# Mutational analysis of a minibinder against a Ralstonia DUF746 protein

The target was a DUF746 domain-containing protein from Ralstonia, possibly a single domain of it.

Target sequence: MTTDIPKDAAEALVRFLTQHIRALMSPHADPVPSCPRCGGTQIHKKGYAPLQTGPLPTYQCEGCDHYFSRLSGTPLSGHRIRRSAEELITMLPQAIGCPEAARRLGVMERTIRNTVRMFRRWVLELDPSGHHERHIRLGGRFTAVRDQAPPVVDEQIAYE

Starting binder sequence: SEEEENAREARKLIRRLRREVKGAEGMPEKVRRLLFRGLDLAEKAIDDPSVEEAFEEVVDEVADELLEVEDPEMGERFKEDMKMLVFWVSRGDQ

Computed backbone of the complex, before any changes:
């Protein structure tokens, strides 16, 4: 398949994600974040997420009652994906289908599809140039972000 | 302690979610039943670690079903709240 990417680009994507995941998962001090749902700034600490890297604070927005953490809205909000994150990010630059990735990780195929879409969105937020996102190959067109521009005519082509 | 704080917040969120799930419009009955089952398991998991895996499995299942509801913002809200309950009542990440 000519969609394989150079080894150094794959390694750079994995390194990029590893660094950002490590930062995301580590507890760190102030400032208290704004509410990701309503933008409110009156935020109270309410419990913690017991991660392997230590307790991560969890919060409640006083204005809209939303409970959240730094992980909310990221691919790492899901328990199974957090356990498999290291393996999954090494697969992201590979031109393999969602069924194969699901078999490797022991999860449902639609879970892989949705998770890769979440990774594409998150990588674009972290790197708006799109340099790293374009090297996410897992699942091909079936993992394209639905909320962006409409798919082109070849959207039905998928990796097997 | 931090565990006691998590248990208090989990009980509060479970109570709120029971009200919200009961009153949610446009929710398929299958999804409503899965959410109630998940909330029942979350409440048991607070004090019984043997229920944690069953709770996590239901949350995974209902999260996938919530992607298909007519109101995607409602679906995302319930999904995120159920995932927060996993943090507070599950010890699997430690």
């Amino acid at each position: 398949m000519t969609t394989d990417i150079p080894k150094d680009a794959a390694e750079a994507l994995v390194r990029f994600l590893t660094q950002h995941i490590r930062a995301l998962m580590s507890p760190h001090a102030d400032p208290v974040p704004s509410c990701p749902r309503c933008g409110g700034t009156q935020i109270h600490k309410k419990g913690y997420a017991p991660l392997q890297t230590g307790p991560l604070p969890t919060y409640q927005c006083e204005g809209c009652d939303h409970y959240f953490s730094r992980l909310s809205g990221t691919p790492l909000s899901g328990h199974r994906i957090r356990r498999s994150a290291e393996e999954l990010i090494t697969m992201l630059p590979q031109a393999i289908g969602c069924p194969e990735a699901a078999r490797r990780l022991g999860v449902m195929e639609r879970t892989i599809r949705n998770t890769v879409r979440m990774f594409r969105r998150w990588v674009l937020e972290l790197d708006p140039s799109g340099h790293h996102e374009r090297h996410i190959r897992l699942g091909g067109r079936f993992t394209a972000v639905r909320d962006q521009a409409p798919p082109v005519v070849d959207e039905q082509i998928a990796y097997e | 302690s931090e565990e006691e704080e998590n248990a208090r917040e989990a009980r509060k969120l479970i109570r709120r979610l029971r009200r919200e799930v009961k009153g949610a419009e446009g929710m398929p009955e299958k999804v409503r039943r899965l959410l109630f089952r998940g909330l029942d398991l979350a409440e048991k998991a607070i004090d019984d670690p043997s229920v944690e895996e069953a709770f996590e499995e239901v949350v995974d299942e209902v999260a996938d079903e919530l992607l298909e509801v007519e109101d995607p913002e409602m679906g995302e809200r319930f999904k995120e709240d159920m995932k927060m309950l996993v943090f507070w009542v599950s010890r699997g990440d430690q």

All structures and binding effects described here were computed, and none was measured in a laboratory.

## 1. Position 6

N to V at position 6 was annotated as strongly lowering predicted affinity relative to the starting design, which remained the incumbent (the best design so far). In the binder's first helix, N6 had rested against target Y48 and hydrogen-bonded to its backbone. Valine lacks a polar group and kept no stable contact, suggesting that this bond helped anchor the helix.

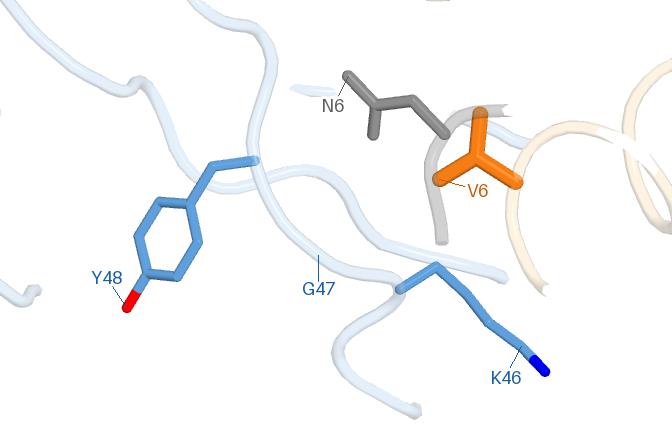
N to V at position 6 near target K46, G47 and Y48, with the old side chain gray, the new one orange and target residues blue. Throughout, dashed lines are the polar contacts of just the one model drawn; the text counts only contacts that most of the models share.

## 2. Positions 77, 87 and 88

This mutant combined R to E at position 77, F to H at 87 and W to L at 88. It was predicted to bind far more weakly than the incumbent and could not be placed reliably. In the fourth helix, binder F87 had contacted target A49, L71 and R82, while W88 had engaged target T58 and Y67. Losing both large hydrophobic rings may have outweighed relieving the repulsion between binder R77 and target R37.

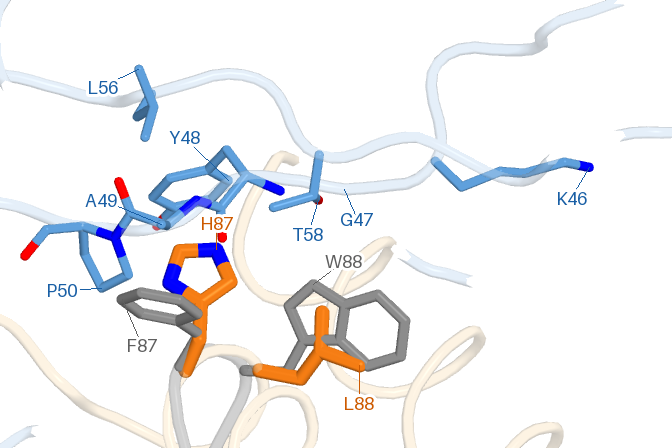
F to H at 87 and W to L at 88, laid onto the earlier pose near target Y48, A49 and T58.

## 3. Position 88

The model suggested that W to Q at position 88 severely hindered recognition of the target. Binder W88 had hydrogen-bonded to target T58 and lain against target Y67. Glutamine lost the bond and only grazed the tyrosine, so a flexible amide appeared unable to replace the broad indole ring.

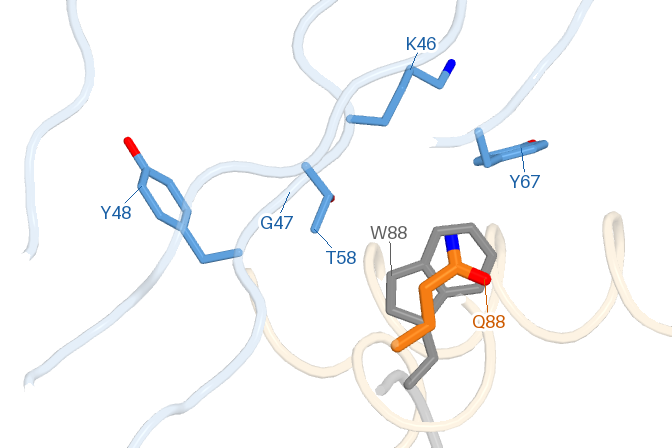
W to Q at position 88 near target T58 and Y67.

## 4. Positions 6, 16 and 87

Together, N to D at position 6, R to L at 16 and F to P at 87 amounted to a large predicted loss for binding. No dependable binding mode emerged. Binder N6 and R16 had hydrogen-bonded to the backbone of target Y48 and D65, respectively, and neither replacement is a good donor. Proline also removed an aromatic ring and could have distorted the fourth helix. Any of these might have been responsible.

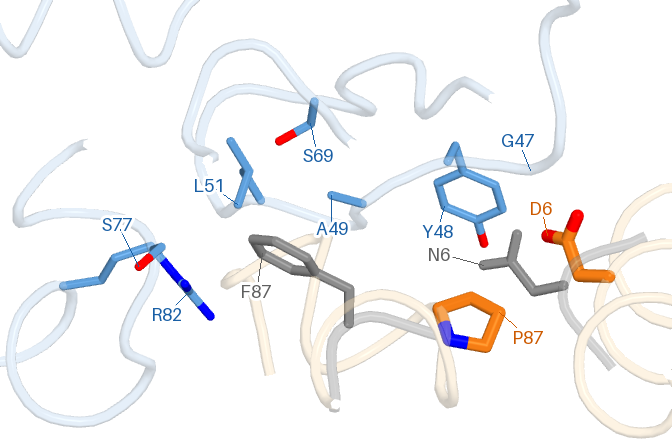
F to P at 87 and N to D at 6, laid onto the earlier pose near target Y48, A49 and R82.

## 5. Position 13

L to F at position 13 was classed as sharply reducing predicted affinity. Binder L13, in the first helix, had sat against target Y67, whereas the mutant's placement was uncertain. The larger, stiffer ring may not have fitted the available space.

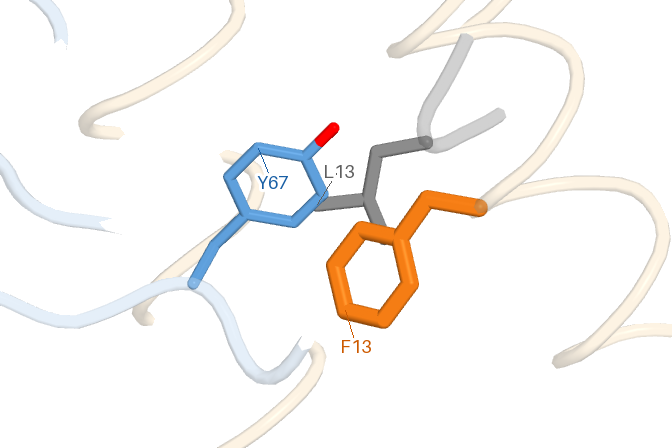
L to F at position 13 near target Y67.

## 6. Position 9

The mutant carrying E to I at position 9 was predicted to be a much weaker binder than the incumbent. Binder E9 had lain along target K46 and hydrogen-bonded to target Y67. Isoleucine touched both but offered neither a hydrogen-bond acceptor nor a charge complementary to lysine, suggesting that nonpolar contact alone was insufficient here.

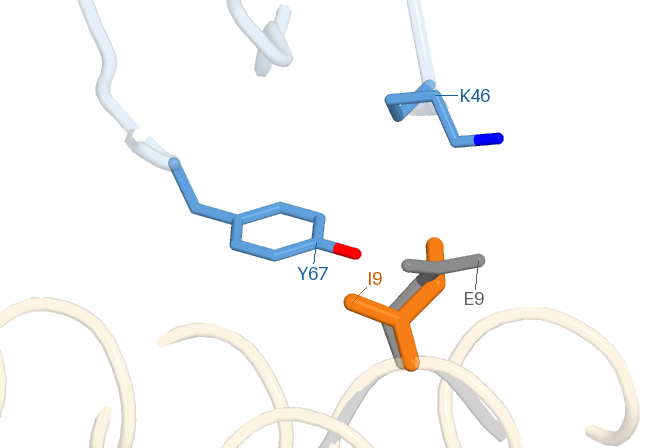
E to I at position 9 near target K46 and Y67.

## 7. Position 2

Modelling indicated that E to Y at position 2 enhanced recognition, and this mutant became the incumbent. At the start of the first helix, binder E2 had contacted only target Y48. Tyrosine kept that contact and reached target P55. Aromatic rings stack favorably against both tyrosine and proline, which plausibly explained the gain, although contacts elsewhere also rearranged, notably around target R80.

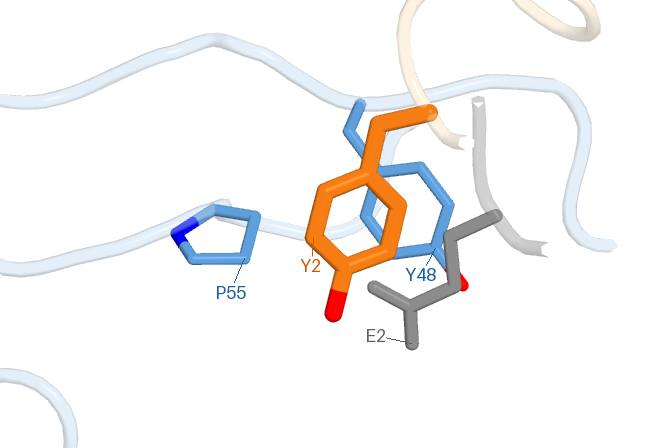
E to Y at position 2 near target Y48 and P55.

## 8. Positions 53, 84 and 87

Combining E to I at position 53, M to S at 84 and F to Y at 87 was a major loss for predicted binding. The complex could not be modelled with confidence. Isoleucine could not maintain binder E53's salt bridge to target R80, and serine was probably too small to cover target T58, Y67 and F68 as M84 had. Tyrosine added a hydroxyl to a closely surrounded ring. These effects could not be separated.

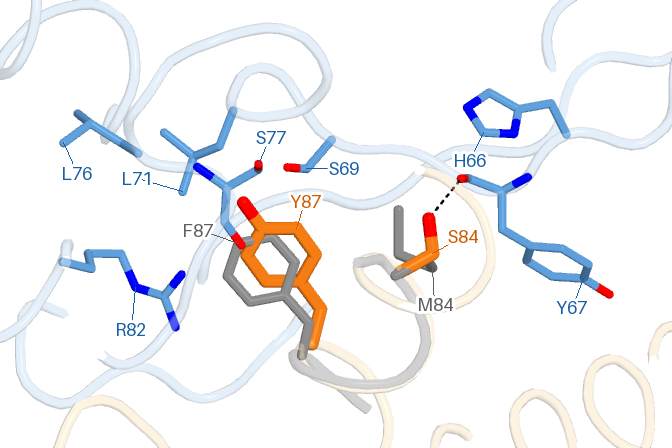
F to Y at 87 and M to S at 84 near target Y67, L71 and R82.

## 9. Positions 6, 12 and 87

The mutant with N to Q at position 6, K to L at 12 and F to Y at 87 was annotated as lowering predicted affinity. Binder Q6 kept the bond to the target Y48 backbone, L12 removed a charge repulsion with target K46, and Y87 hydrogen-bonded to the backbone of target L76 and G78. However, the binder shifted and its Y2 left target P55, which may have offset those benefits.

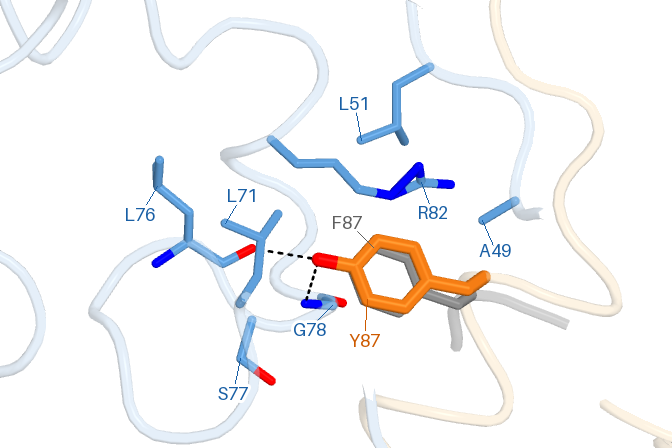
F to Y at position 87 near target L76, G78 and R82.

## 10. Positions 67, 77 and 81

Built from the incumbent, the mutant with L to E at position 67, R to K at 77 and D to P at 81 was computed to bind about equally and was not retained. Binder E67, replacing a leucine without stable contacts, touched target N114 and formed a salt bridge to target R121. Binder K77 and P81 had no persistent partners, and R16 lost its hold on target D65 and Y67. Gains and losses may have cancelled.

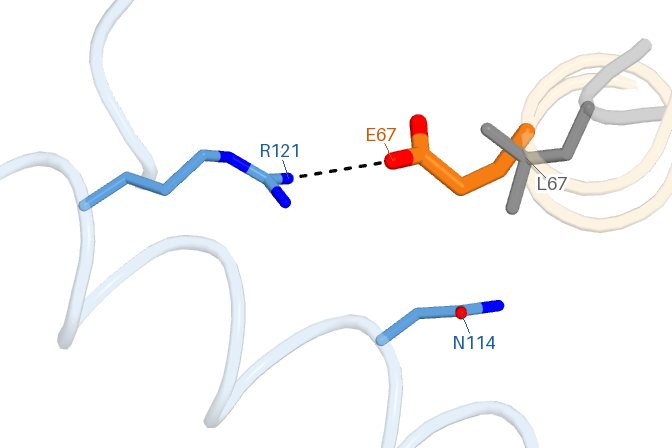
L to E at position 67 near target N114 and R121, with the old binder laid onto the new pose.

## 11. Position 87

The model suggested that F to M at position 87 left recognition essentially unaffected, and phenylalanine was kept. Methionine preserved contact with target A49, L71 and S77 while giving up P50, G78 and R82. A sizeable hydrophobic side chain thus seemed sufficient, even without a ring.

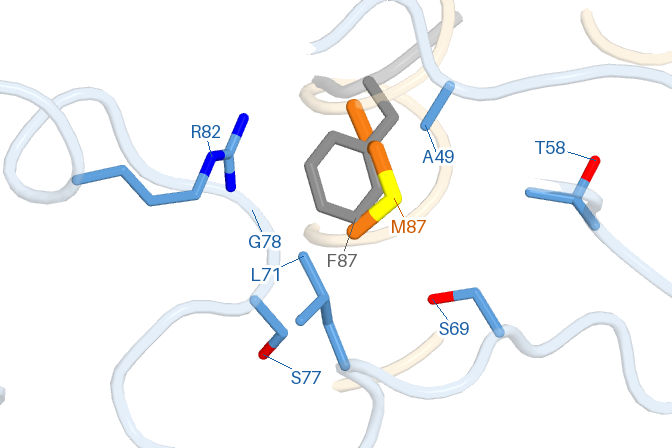
F to M at position 87 near target A49, L71 and S77.

## 12. Positions 2, 57 and 67

Y to W at position 2, E to S at 57 and L to K at 67 together represented a predicted loss for binding. Binder W2 added target P50 to its contacts with Y48 and P55. In the third helix, however, S57 lost the contact with target M108, K67 only brushed target N114, and binder E56 lost its salt bridge to target R80. The decline could not be assigned to tryptophan.

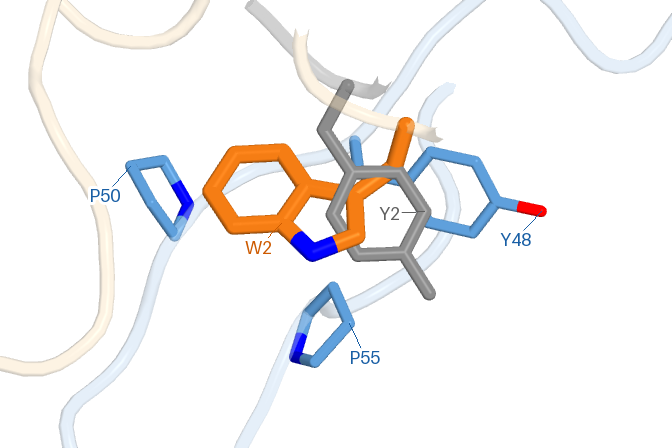
Y to W at position 2 near target Y48, P50 and P55.

## 13. Position 88

W to S at position 88 was classed as greatly lowering predicted affinity. Like glutamine, serine lost the bond to target T58 and scarcely reached target Y67. New salt bridges elsewhere did not compensate, reinforcing the inference that this position needed a large ring.

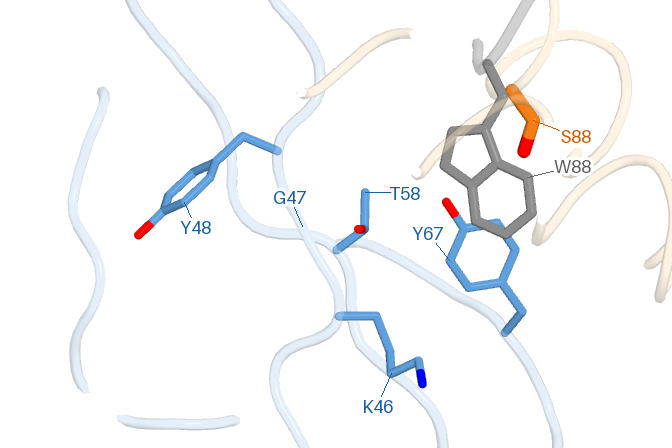
W to S at position 88 near target T58 and Y67.

## 14. Positions 5, 57 and 83

The mutant with E to Y at position 5, E to F at 57 and K to N at 83 was predicted to be neither stronger nor weaker, and the incumbent stood. Binder Y5 rested against target K46 and G47 but gave up glutamate's salt bridge to target K45 and hydrogen bond to the G47 backbone. Binder F57 found no lasting partner, while N83 added a hydrogen bond to target S77. The polar contacts of binder E5 therefore appeared dispensable in this combination.

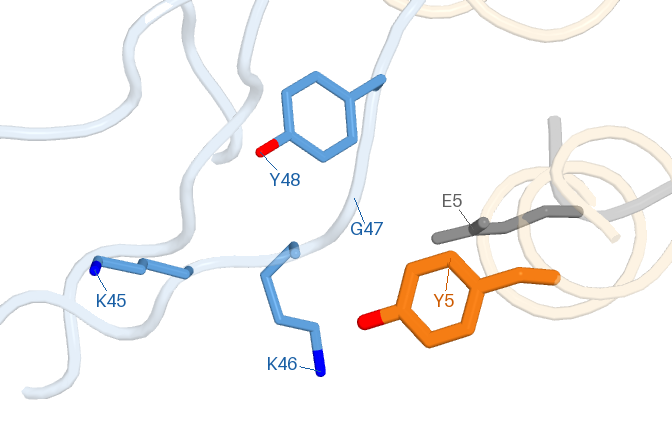
E to Y at position 5 near target K45, K46 and G47.

## 15. Position 57

Modelling indicated that E to L at position 57 hindered recognition. Leucine left target M108 and made only marginal contact with target R80, from which neighboring binder E56 disengaged. Removing an acid near this arginine may have been unfavorable, but phenylalanine had been tolerated here in mutant 14, so the explanation remained incomplete.

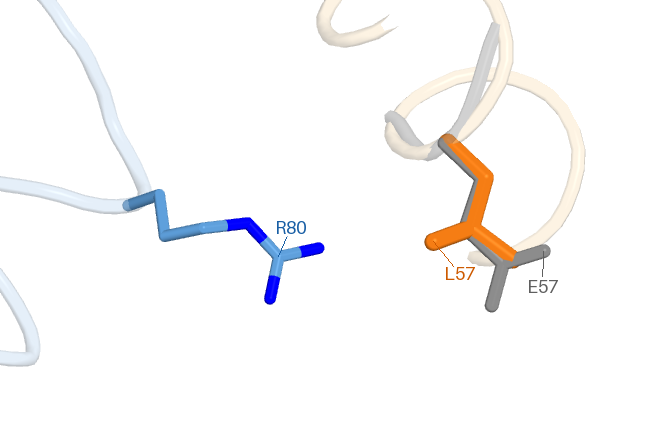
E to L at position 57 near target R80, with the old binder laid onto the new pose.

## 16. Positions 60, 67 and 93

D to Y at position 60, L to F at 67 and D to Y at 93 jointly came out as a predicted loss for binding. Binder Y60 traded side-chain bonds with target H79 and T111 for backbone bonds at H79 and R80, and F67 reached target N114 and R117. In the binder's terminal loop, Y93 touched target P50, L51 and G54 but lost aspartate's salt bridges to target R82 and R83. The added rings may not have repaid the loss of acids facing a basic surface.

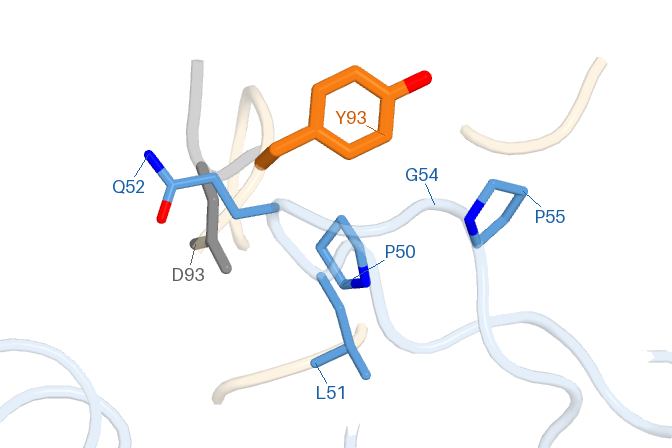
D to Y at position 93 near target P50, L51 and G54, with the old binder laid onto the new pose.

## 17. Positions 5, 83 and 88

The mutant with E to I at position 5, K to E at 83 and W to Y at 88 was annotated as enhancing predicted affinity and became the incumbent. Binder Y88 preserved tryptophan's interactions with target T58 and Y67 and added a hydrogen bond to the target K46 backbone. Binder E83 gained a hydrogen bond to target S77 and contact with G78, while I5 lost glutamate's polar contacts and only skimmed target K46 and G47. The new bonds plausibly helped, but the binder also shifted, and no mutation was tested alone.

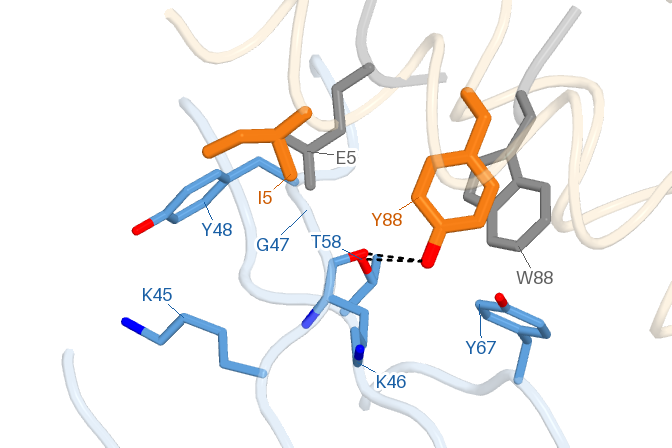
W to Y at 88 and E to I at 5 near target K46, G47, T58 and Y67.

## 18. Positions 56, 81 and 94

Relative to the incumbent, the mutant with E to Q at position 56, D to H at 81 and Q to M at 94 was predicted to bind about as well and was not adopted. Binder Q56 stayed against target H79. Binder H81 exchanged a salt bridge to target R37 for contact with target H66 and Y67, including a bond to the latter's backbone. This may have balanced the loss at the binder's terminus, where M94 abandoned target P50, L51 and R82.

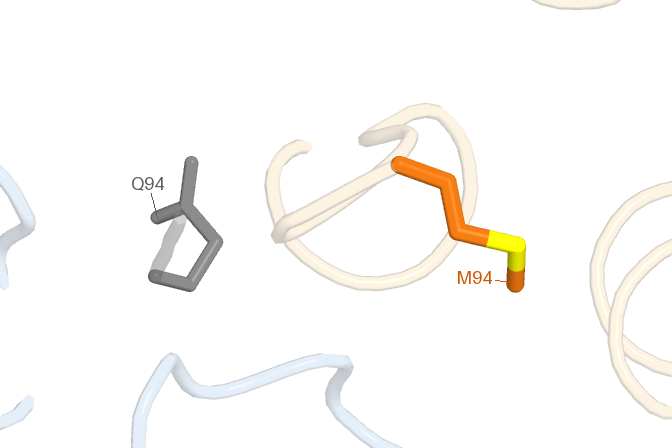
Q to M at position 94, with the old binder laid onto the new pose and no target residue close enough to draw.

## Final design and target preferences

Mutant 17 was the best design overall, carrying Y2, I5, E83 and Y88. It was predicted to bind far better than the starting design, through a confidently modelled interface.

Final binder sequence: SYEEINAREARKLIRRLRREVKGAEGMPEKVRRLLFRGLDLAEKAIDDPSVEEAFEEVVDEVADELLEVEDPEMGERFKEDMEMLVFYVSRGDQ

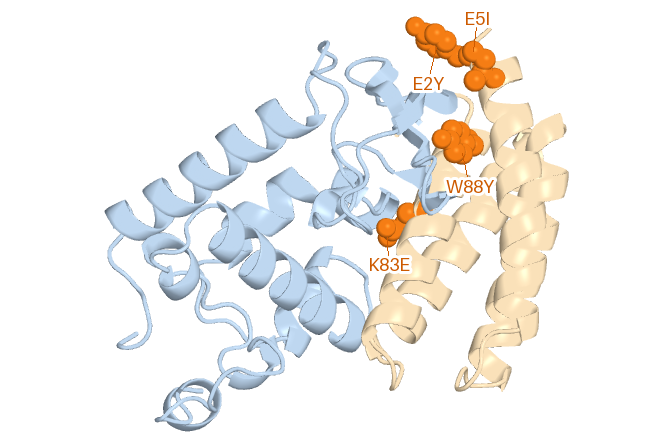
The final complex, with the target pale blue, the binder pale orange and side chains differing from the start as orange spheres.

The predictions favored a hydrophobic center in the binder's fourth helix. Position 88 called for an aromatic residue able to hydrogen-bond to target T58 while covering Y67, and position 87 for phenylalanine or methionine against target A49 and L71. Binder M84 covered target T58, Y67 and F68, although its contribution was never isolated.

In the first helix, the predictions favored tyrosine at position 2 against target Y48 and P55, a donor such as asparagine at 6 for the Y48 backbone, glutamate at 9 beside target K46 and Y67, and leucine at 13. More tentatively, they favored acidic binder residues facing the target's arginines, including R37, R80 and R110.

The clearest changes to avoid were glutamine or serine at 88, nonpolar replacements for the hydrogen-bonding residues at 6 and 9, and added bulk at 13. Extra contacts alone did not reliably improve predicted binding.